The starting design was an 87-residue minibinder that laid its β-strands and their connecting loops against a mostly loop-built surface of the target, a blue (type 1) copper domain-containing protein from a Gemmatimonadales bacterium. All structures and binding effects described here were computed, not measured.

Target: MHLFVRTMGVAVALLGGATAMAEAQASHEVRLEADPKSGEYAFSPSTVIARPGDVLVFKLVNGAPHSVVFEARGLSPAARQALNASMPRRSADLSSPLLTENGAEYRITVPALPSGAYGFFCLPHRAYDMRGELQVR

Starting binder: QKKIPVDLILDEKKAKKVIELFKKLAKENPNIVISVFPAQKGTGIRIYDKKNEDLDLILLKNKDGTYTLVGAAPREIEELLRKINEQ

Co-folded model of the target and the binder:
């Protein structure tokens, strides 16, 4: 049953089948930042637990430039294709554009992926070991 | 280990010398690639070694006309970059 119609109310809603739960899509902010005292760079948090359909919001706080690049090693062809399809305006395979201004955001909707861990890093700061991990559940 | 972090702000003359070094490196070694890629504003220049992650650098023009050079380089390349920056 598709119940709705423009019922936001949900609240009620409802509940039933797959309804309305139009979506339990969650949003996960990941900050891209530098610590001026230590000179280190980080994704914060460095581990993100998410489900397919959730949105990752990478936000540049400081320490520009940054990017998000998923580690290709170990990905099946299907997972690599799905990740690439979820990444708008790619600069290269599995690679976001370069983010250059404080407050810039880059959004990825987590695609359908096998449960597991998917590593990523910042290309400009790879030598600083600026890395993170998406854990898909 | 062998790769050294690079994080430099360069004026235009120094950035041009860095681009000349990039071209020389790519000419001398077929595994070294120079590519142009999109940034949120404008484009960046990347140089990397397909077989050795110790070299991977990005050169990006800033709003104020300076350039950011950031990434990693092997010691001998990092030394050349530092000498360009000191001139």
């Amino acid at each position: 049953m598709h119940l709705f119609v423009r019922t936001m109310g949900v609240a009620v809603a409802l509940l039933g089948g797959a309804t309305a739960m139009a979506e339990a899509q969650a949003s996960h902010e990941v900050r891209l930042e530098a610590d001026p005292k230590s000179g280190e760079y980080a994704f914060s948090p460095s581990t993100v637990i998410a489900r397919p359909g959730d949105v990752l919001v990478f936000k540049l706080v400081n320490g520009a430039p940054h990017s998000v690049v998923f580690e290709a090693r170990g990905l099946s062809p299907a997972a690599r294709q799905a990740l690439n399809a979820s990444m708008p305006r790619r600069s290269a395979d599995l690679s976001s554009p370069l983010l250059t201004e404080n407050g810039a955001e880059y959004r990825i909707t987590v695609p359908a992926l096998p449960s597991g861990a998917y590593g990523f890093f910042c290309l400009p700061h790879r030598a600083y070991d600026m890395r993170g991990e998406l854990q898909v559940r | 280990q062998k790769k050294i972090p690079v994080d430099l702000i360069l004026d235009e003359k120094k950035a041009k010398k860095v681009i000349e070094l990039f071209k020389k490196l790519a000419k001398e070694n077929p595994n070294i690639v120079i590519s142009v890629f999109p940034a949120q504003k404008g484009t960046g220049i990347r140089i990397y070694d397909k077989k050795n992650e110790d070299l991977d650098l990005i050169l990006l023009k800033n709003k104020d006309g300076t350039y950011t050079l950031v990434g990693a380089a092997p010691r001998e390349i990092e030394e050349l970059l530092r000498k360009i920056n000191e001139q």

In the middle of the interface, binder residues Phe37, Ile58, Leu60 and Val70 covered a nonpolar patch formed by the target's Pro65, Leu98, Leu123 and Pro124. On one side, binder Pro5 rested on target Ala127 and Tyr128, and binder Asp7 hydrogen-bonded to target Tyr41. On the other, binder Lys41 and Lys63 formed salt bridges with target Glu101. Each variant was made from the best design so far, which I'll call the template.

Modeling suggested that the first change, Arg46Gln, loosened binding relative to the starting design. Arg46, on the binder's third strand, had leaned on target Leu123, and with glutamine the binder could not be placed reliably. The shorter side chain may have lacked the reach, although the lost charge could also have mattered.

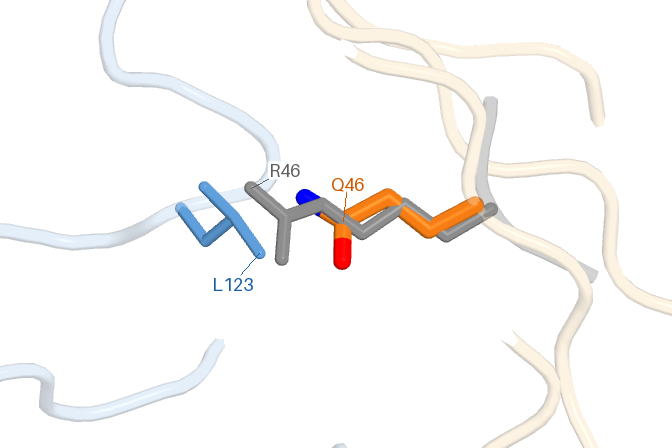
Arg46Gln beside target Leu123, with the old side chain in gray, the new one in orange and the target in blue. In every panel, a dashed line is a polar contact in that particular model; the text goes by what most predictions agree on, which may be fewer bonds.

The predicted effect of Asp7His was strongly favorable. On the first strand, histidine kept the hydrogen bond to target Tyr41 and added others to target His125 and the backbone of Ala64. It also packed against target Tyr41 and Tyr128, and its own backbone bonded to Tyr128. The pose shifted, at the cost of packing on target Ser91. A ring that can both pack and hydrogen-bond probably suited this aromatic corner better than a small carboxylate. This became the template.

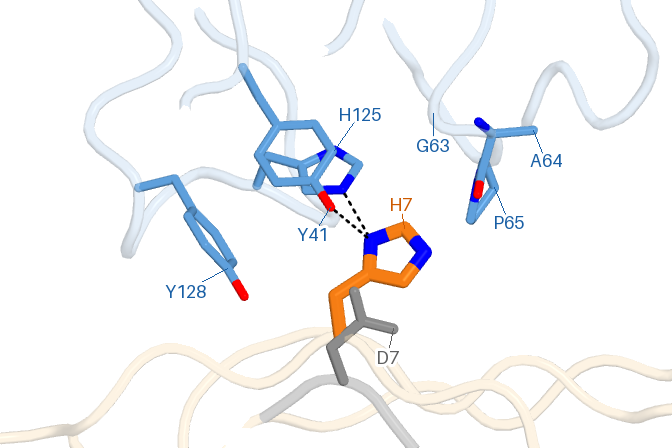
Asp7His among target Tyr41, Ala64, His125 and Tyr128.

Scoring placed Gln40Asn + Gly71Ser far below the template in predicted binding. Both loop residues actually gained contacts: Asn40 lay along target Pro97 through Thr100, and Ser71 bonded to the backbone of target Leu123. Elsewhere, however, binder His7 lost its backbone bond to target Tyr128, and binder Val70 left target His125. The new contacts may have displaced more useful ones, but neither change could be blamed alone.

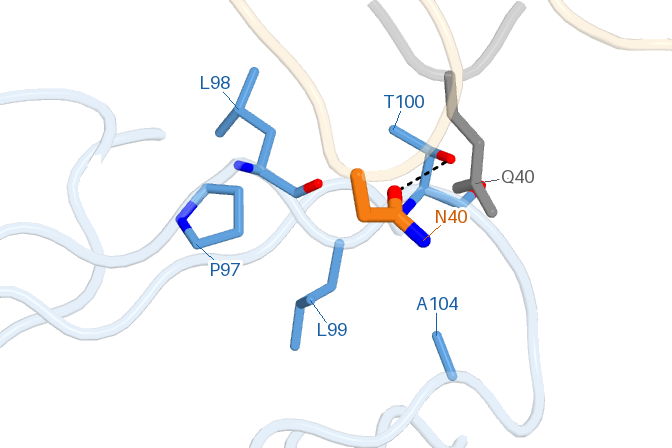
Gln40Asn near target Pro97, Leu98, Leu99 and Thr100, with the old binder laid onto the new pose.

Next to the template, Leu60Ile + Val70Phe + Gly71Trp was predicted to bind far worse, and no convincing complex emerged. On neighboring strands, Leu60 had covered target Pro65 and Leu98, while Val70 had met target Pro65, Pro124 and His125. Two large aromatic side chains plausibly overcrowded this area, though the isoleucine might have contributed too.

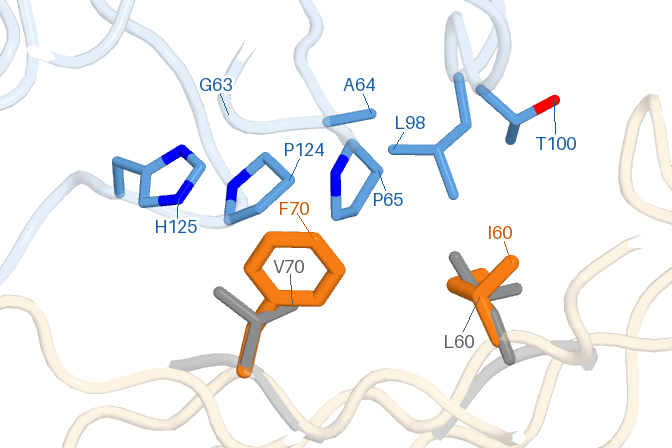
Val70Phe and Leu60Ile laid onto the earlier pose, near target Pro65, Leu98, Pro124 and His125.

Following Pro5Val, the modeled complex showed greatly impaired binding. Valine touched the same target residues from this loop, Ala127 and Tyr128, and some packing was even gained elsewhere, but binder His7 stopped packing on target Tyr128. Proline's rigid backbone may have helped to position the nearby histidine.

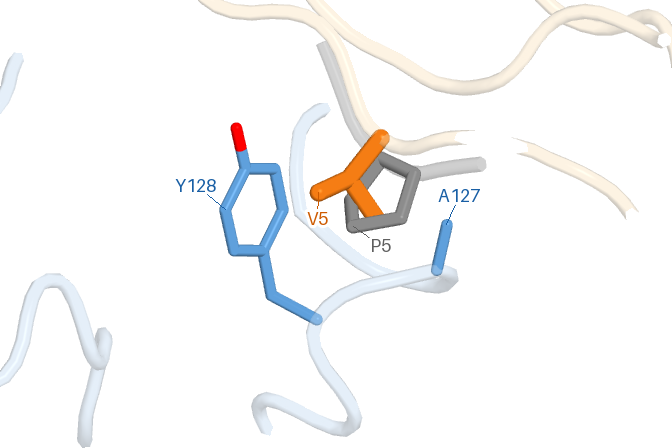
Pro5Val against target Ala127 and Tyr128.

The modeled complex suggested that Val6Ile + Lys41Asn tightened binding. Binder position 6 only grazed target Tyr128 with either side chain. Binder Lys41 had no lasting contact in the template's shifted pose, whereas asparagine in that loop hydrogen-bonded to target Glu101. That bond was a plausible source of the gain, though the changes were not tested separately. Both were carried forward.

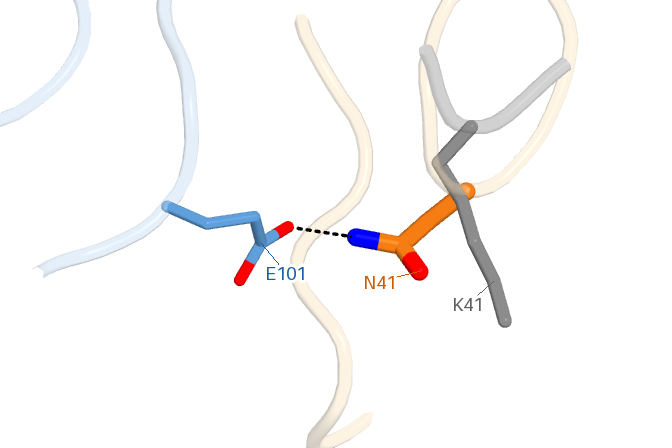
Lys41Asn beside target Glu101.

Lys51Glu was computed to be roughly neutral for binding. This loop position held no stable contact with the target before or after, which likely explained why reversing its charge mattered so little. The template kept its lysine.

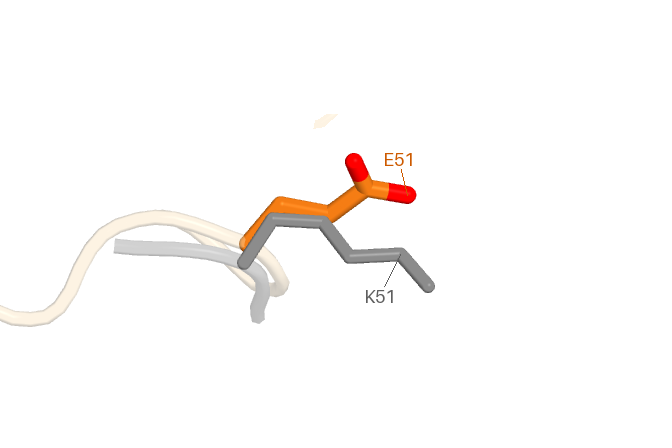
Lys51Glu, with no target residue close enough to draw.

Scoring put Leu25Ile about level with the template in predicted binding. Neither side chain engaged the target from the binder's first helix. A salt bridge appeared between binder Glu53 and target Arg126 without evident benefit, and the change was not kept.

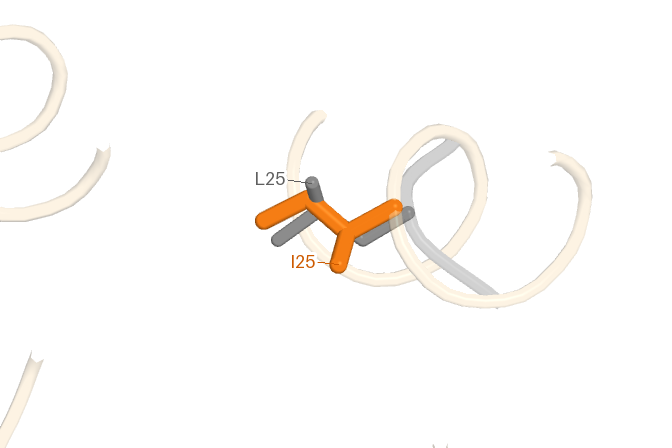
Leu25Ile, with no target residue near enough to show.

Compared with the template, the Thr68Ser variant was expected to bind far worse. Thr68, on the fifth strand, had only brushed target Ala64 and Pro65, and serine lost even that. So small a contact hardly explained the drop. Threonine's branched side chain favors strands, so it may have steadied the one carrying binder Val70.

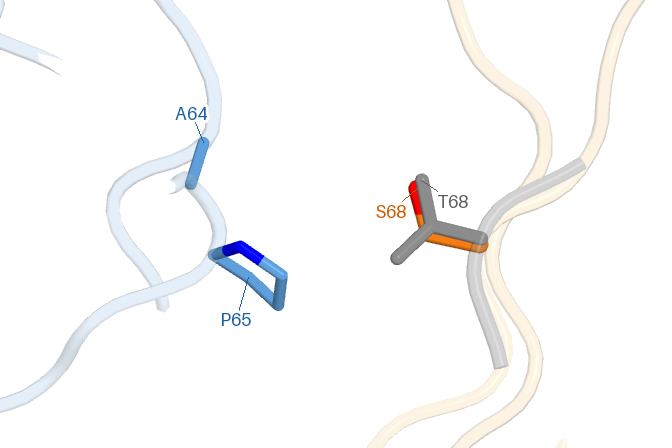
Thr68Ser near target Ala64 and Pro65.

After His7Asp + Lys63Ser, predicted binding was severely impaired, and the binder had no dependable placement. The pair removed both the histidine's network with target Tyr41, His125 and Tyr128 and the loop lysine's salt bridge to target Glu101. Weakening two sides of the interface together was probably too much.

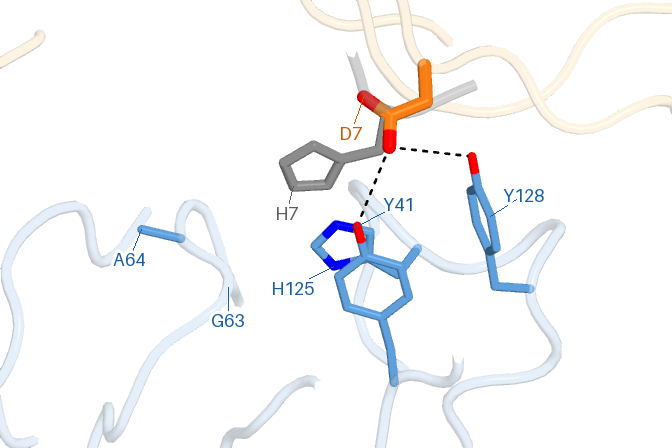
His7Asp with target Tyr41, Ala64, His125 and Tyr128.

Modeling indicated that Leu60Lys loosened binding greatly, again leaving no trustworthy complex. The fourth-strand leucine had sat against target Pro65 and Leu98. Lysine would bring a charge onto that nonpolar surface with no obvious partner to make up for the water it had to shed.

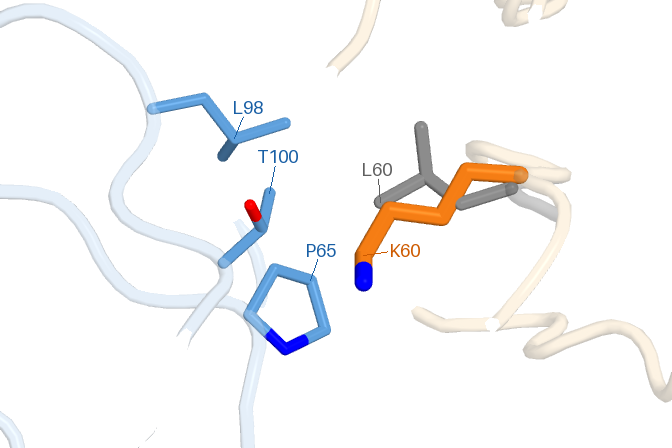
Leu60Lys laid onto the earlier pose, by target Pro65, Leu98 and Thr100.

At the same position, the predicted effect of Leu60Tyr was unfavorable, though less so than lysine. Tyrosine stayed on target Pro65 and traded target Leu98 for Thr100, while binder Ile58 picked up Leu98. The ring could evidently be accommodated, but its bulk or its hydroxyl probably fit less well than leucine.

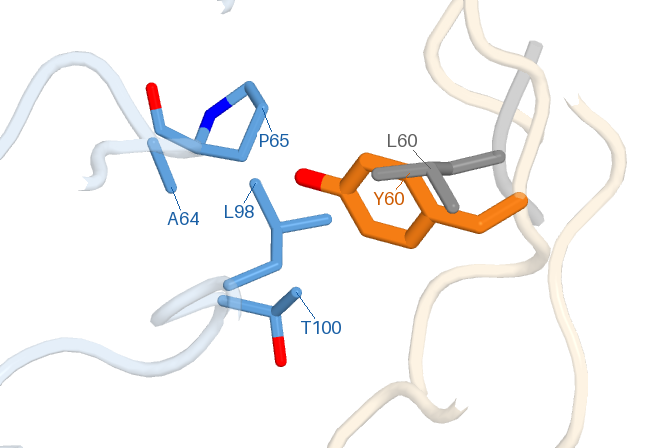
Leu60Tyr among target Ala64, Pro65, Leu98 and Thr100.

Scoring placed Ser35Glu + Phe37Ile + Ala72Gly above the template in predicted binding. On the second strand, Ile37 packed on target Leu98 as phenylalanine had, and position 35 still made no lasting contact. Loop position 72 continued to skim target Ala127. The gains lay next door: binder Pro38 recovered its packing on target Ser91 and its backbone hydrogen bond with target Leu98, and binder Ala39 settled on that leucine too. Meanwhile, binder His7 and Leu60 lost packing on target Tyr128 and Leu98, respectively. A smaller residue at 37 may have let the strand approach more closely, but no variant isolated it. All three changes joined the template.

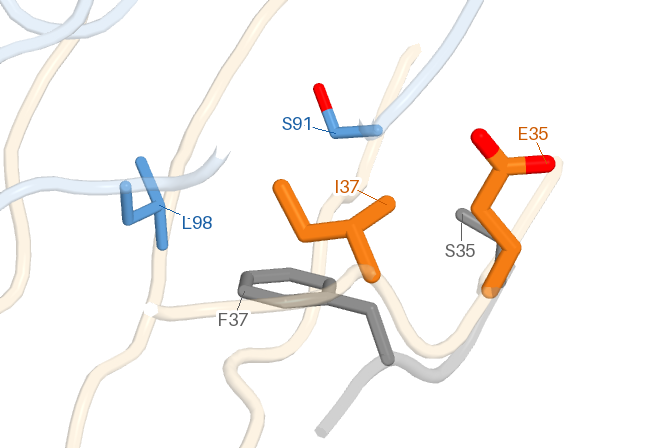
Phe37Ile and Ser35Glu near target Ser91 and Leu98, with the old binder laid onto the new pose.

Next to that template, Lys3Thr was predicted to bind about equally well. The loop lysine had packed on target Ala127, which threonine scarcely reached, so this peripheral contact seemed to be worth little. Lysine stayed.

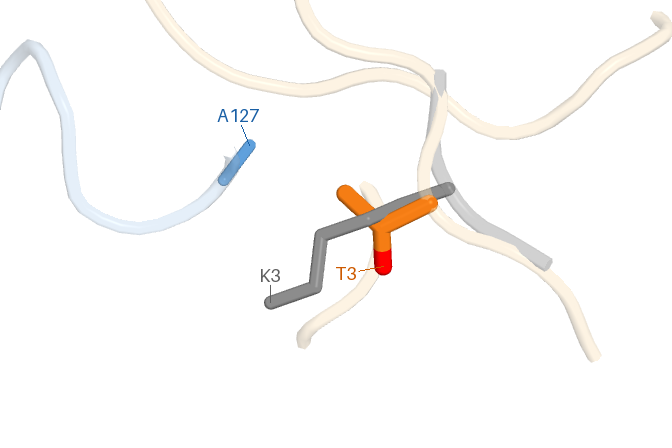
Lys3Thr beside target Ala127.

Following Glu76Pro, the modeled complex showed improved binding. Neither residue engaged the target from the binder's second helix, yet binder His7 regained its packing on target Tyr128, and binder Ile58 reached target Leu123. The effect was presumably indirect, perhaps because proline stiffened the local backbone. The change was kept.

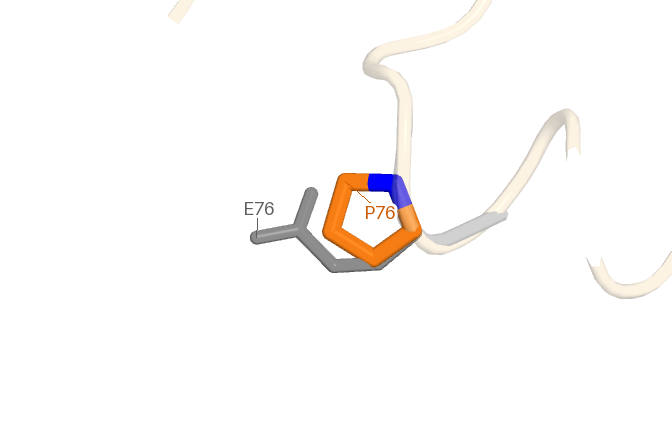
Glu76Pro, with no target residue close enough to draw.

The modeled complex suggested that His7Asp + Pro38Arg + Ile58Thr loosened binding. Arg38 retained the backbone bond to target Leu98 and added packing on target Arg89 and Pro97. However, Asp7 kept only the bond to target Tyr41, and Thr58, on the fourth strand, gave up most of isoleucine's contact with target Leu98, Leu123 and Pro124. Those losses probably outweighed whatever arginine offered, and the variant was dropped.

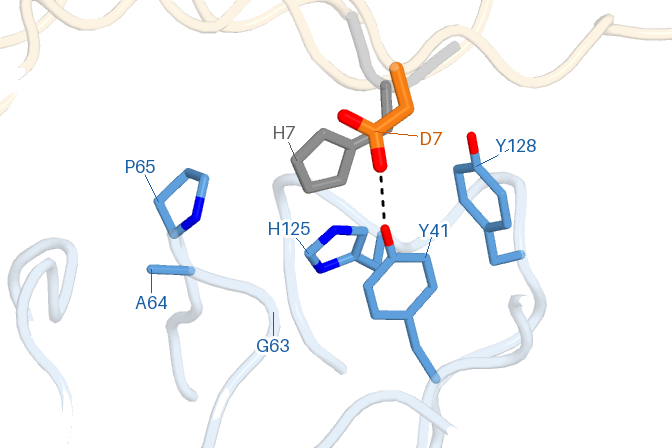
His7Asp among target Tyr41, Ala64, Pro65, His125 and Tyr128.

The best design overall carried Val6Ile + Asp7His + Ser35Glu + Phe37Ile + Lys41Asn + Ala72Gly + Glu76Pro. It was predicted to bind far better than the start, with a confidently modeled interface.

Final binder: QKKIPIHLILDEKKAKKVIELFKKLAKENPNIVIEVIPAQNGTGIRIYDKKNEDLDLILLKNKDGTYTLVGGAPRPIEELLRKINEQ

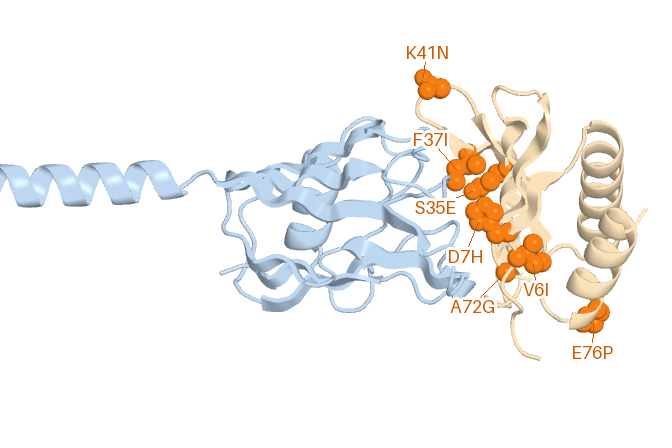
The whole final complex, with the target in pale blue, the binder in pale orange and side chains that differ from the start as orange spheres.

For this target, the predictions most clearly favored histidine at binder position 7, engaging target Tyr41, His125 and Tyr128, with proline nearby at binder position 5. They favored medium-sized aliphatic side chains at binder positions 37, 58, 60 and 70 over the target's Pro65, Leu98, Leu123 and Pro124, along with backbone hydrogen bonds to Leu98. Target Glu101 was best served by polar partners, here binder Asn41 and Lys63. The binder's Arg46, Thr68 and Pro76 were also preferred to the alternatives tried, even though the last two made little or no direct contact.

The predictions argued against lysine or tyrosine at binder position 60. Less decisively, because those changes came in groups, they also disfavored aromatic bulk at 70, replacing glycine at 71 and a small polar residue at 58. Extra contacts alone were a poor guide, since several variants gained some while disturbing binder His7 and still lost predicted affinity.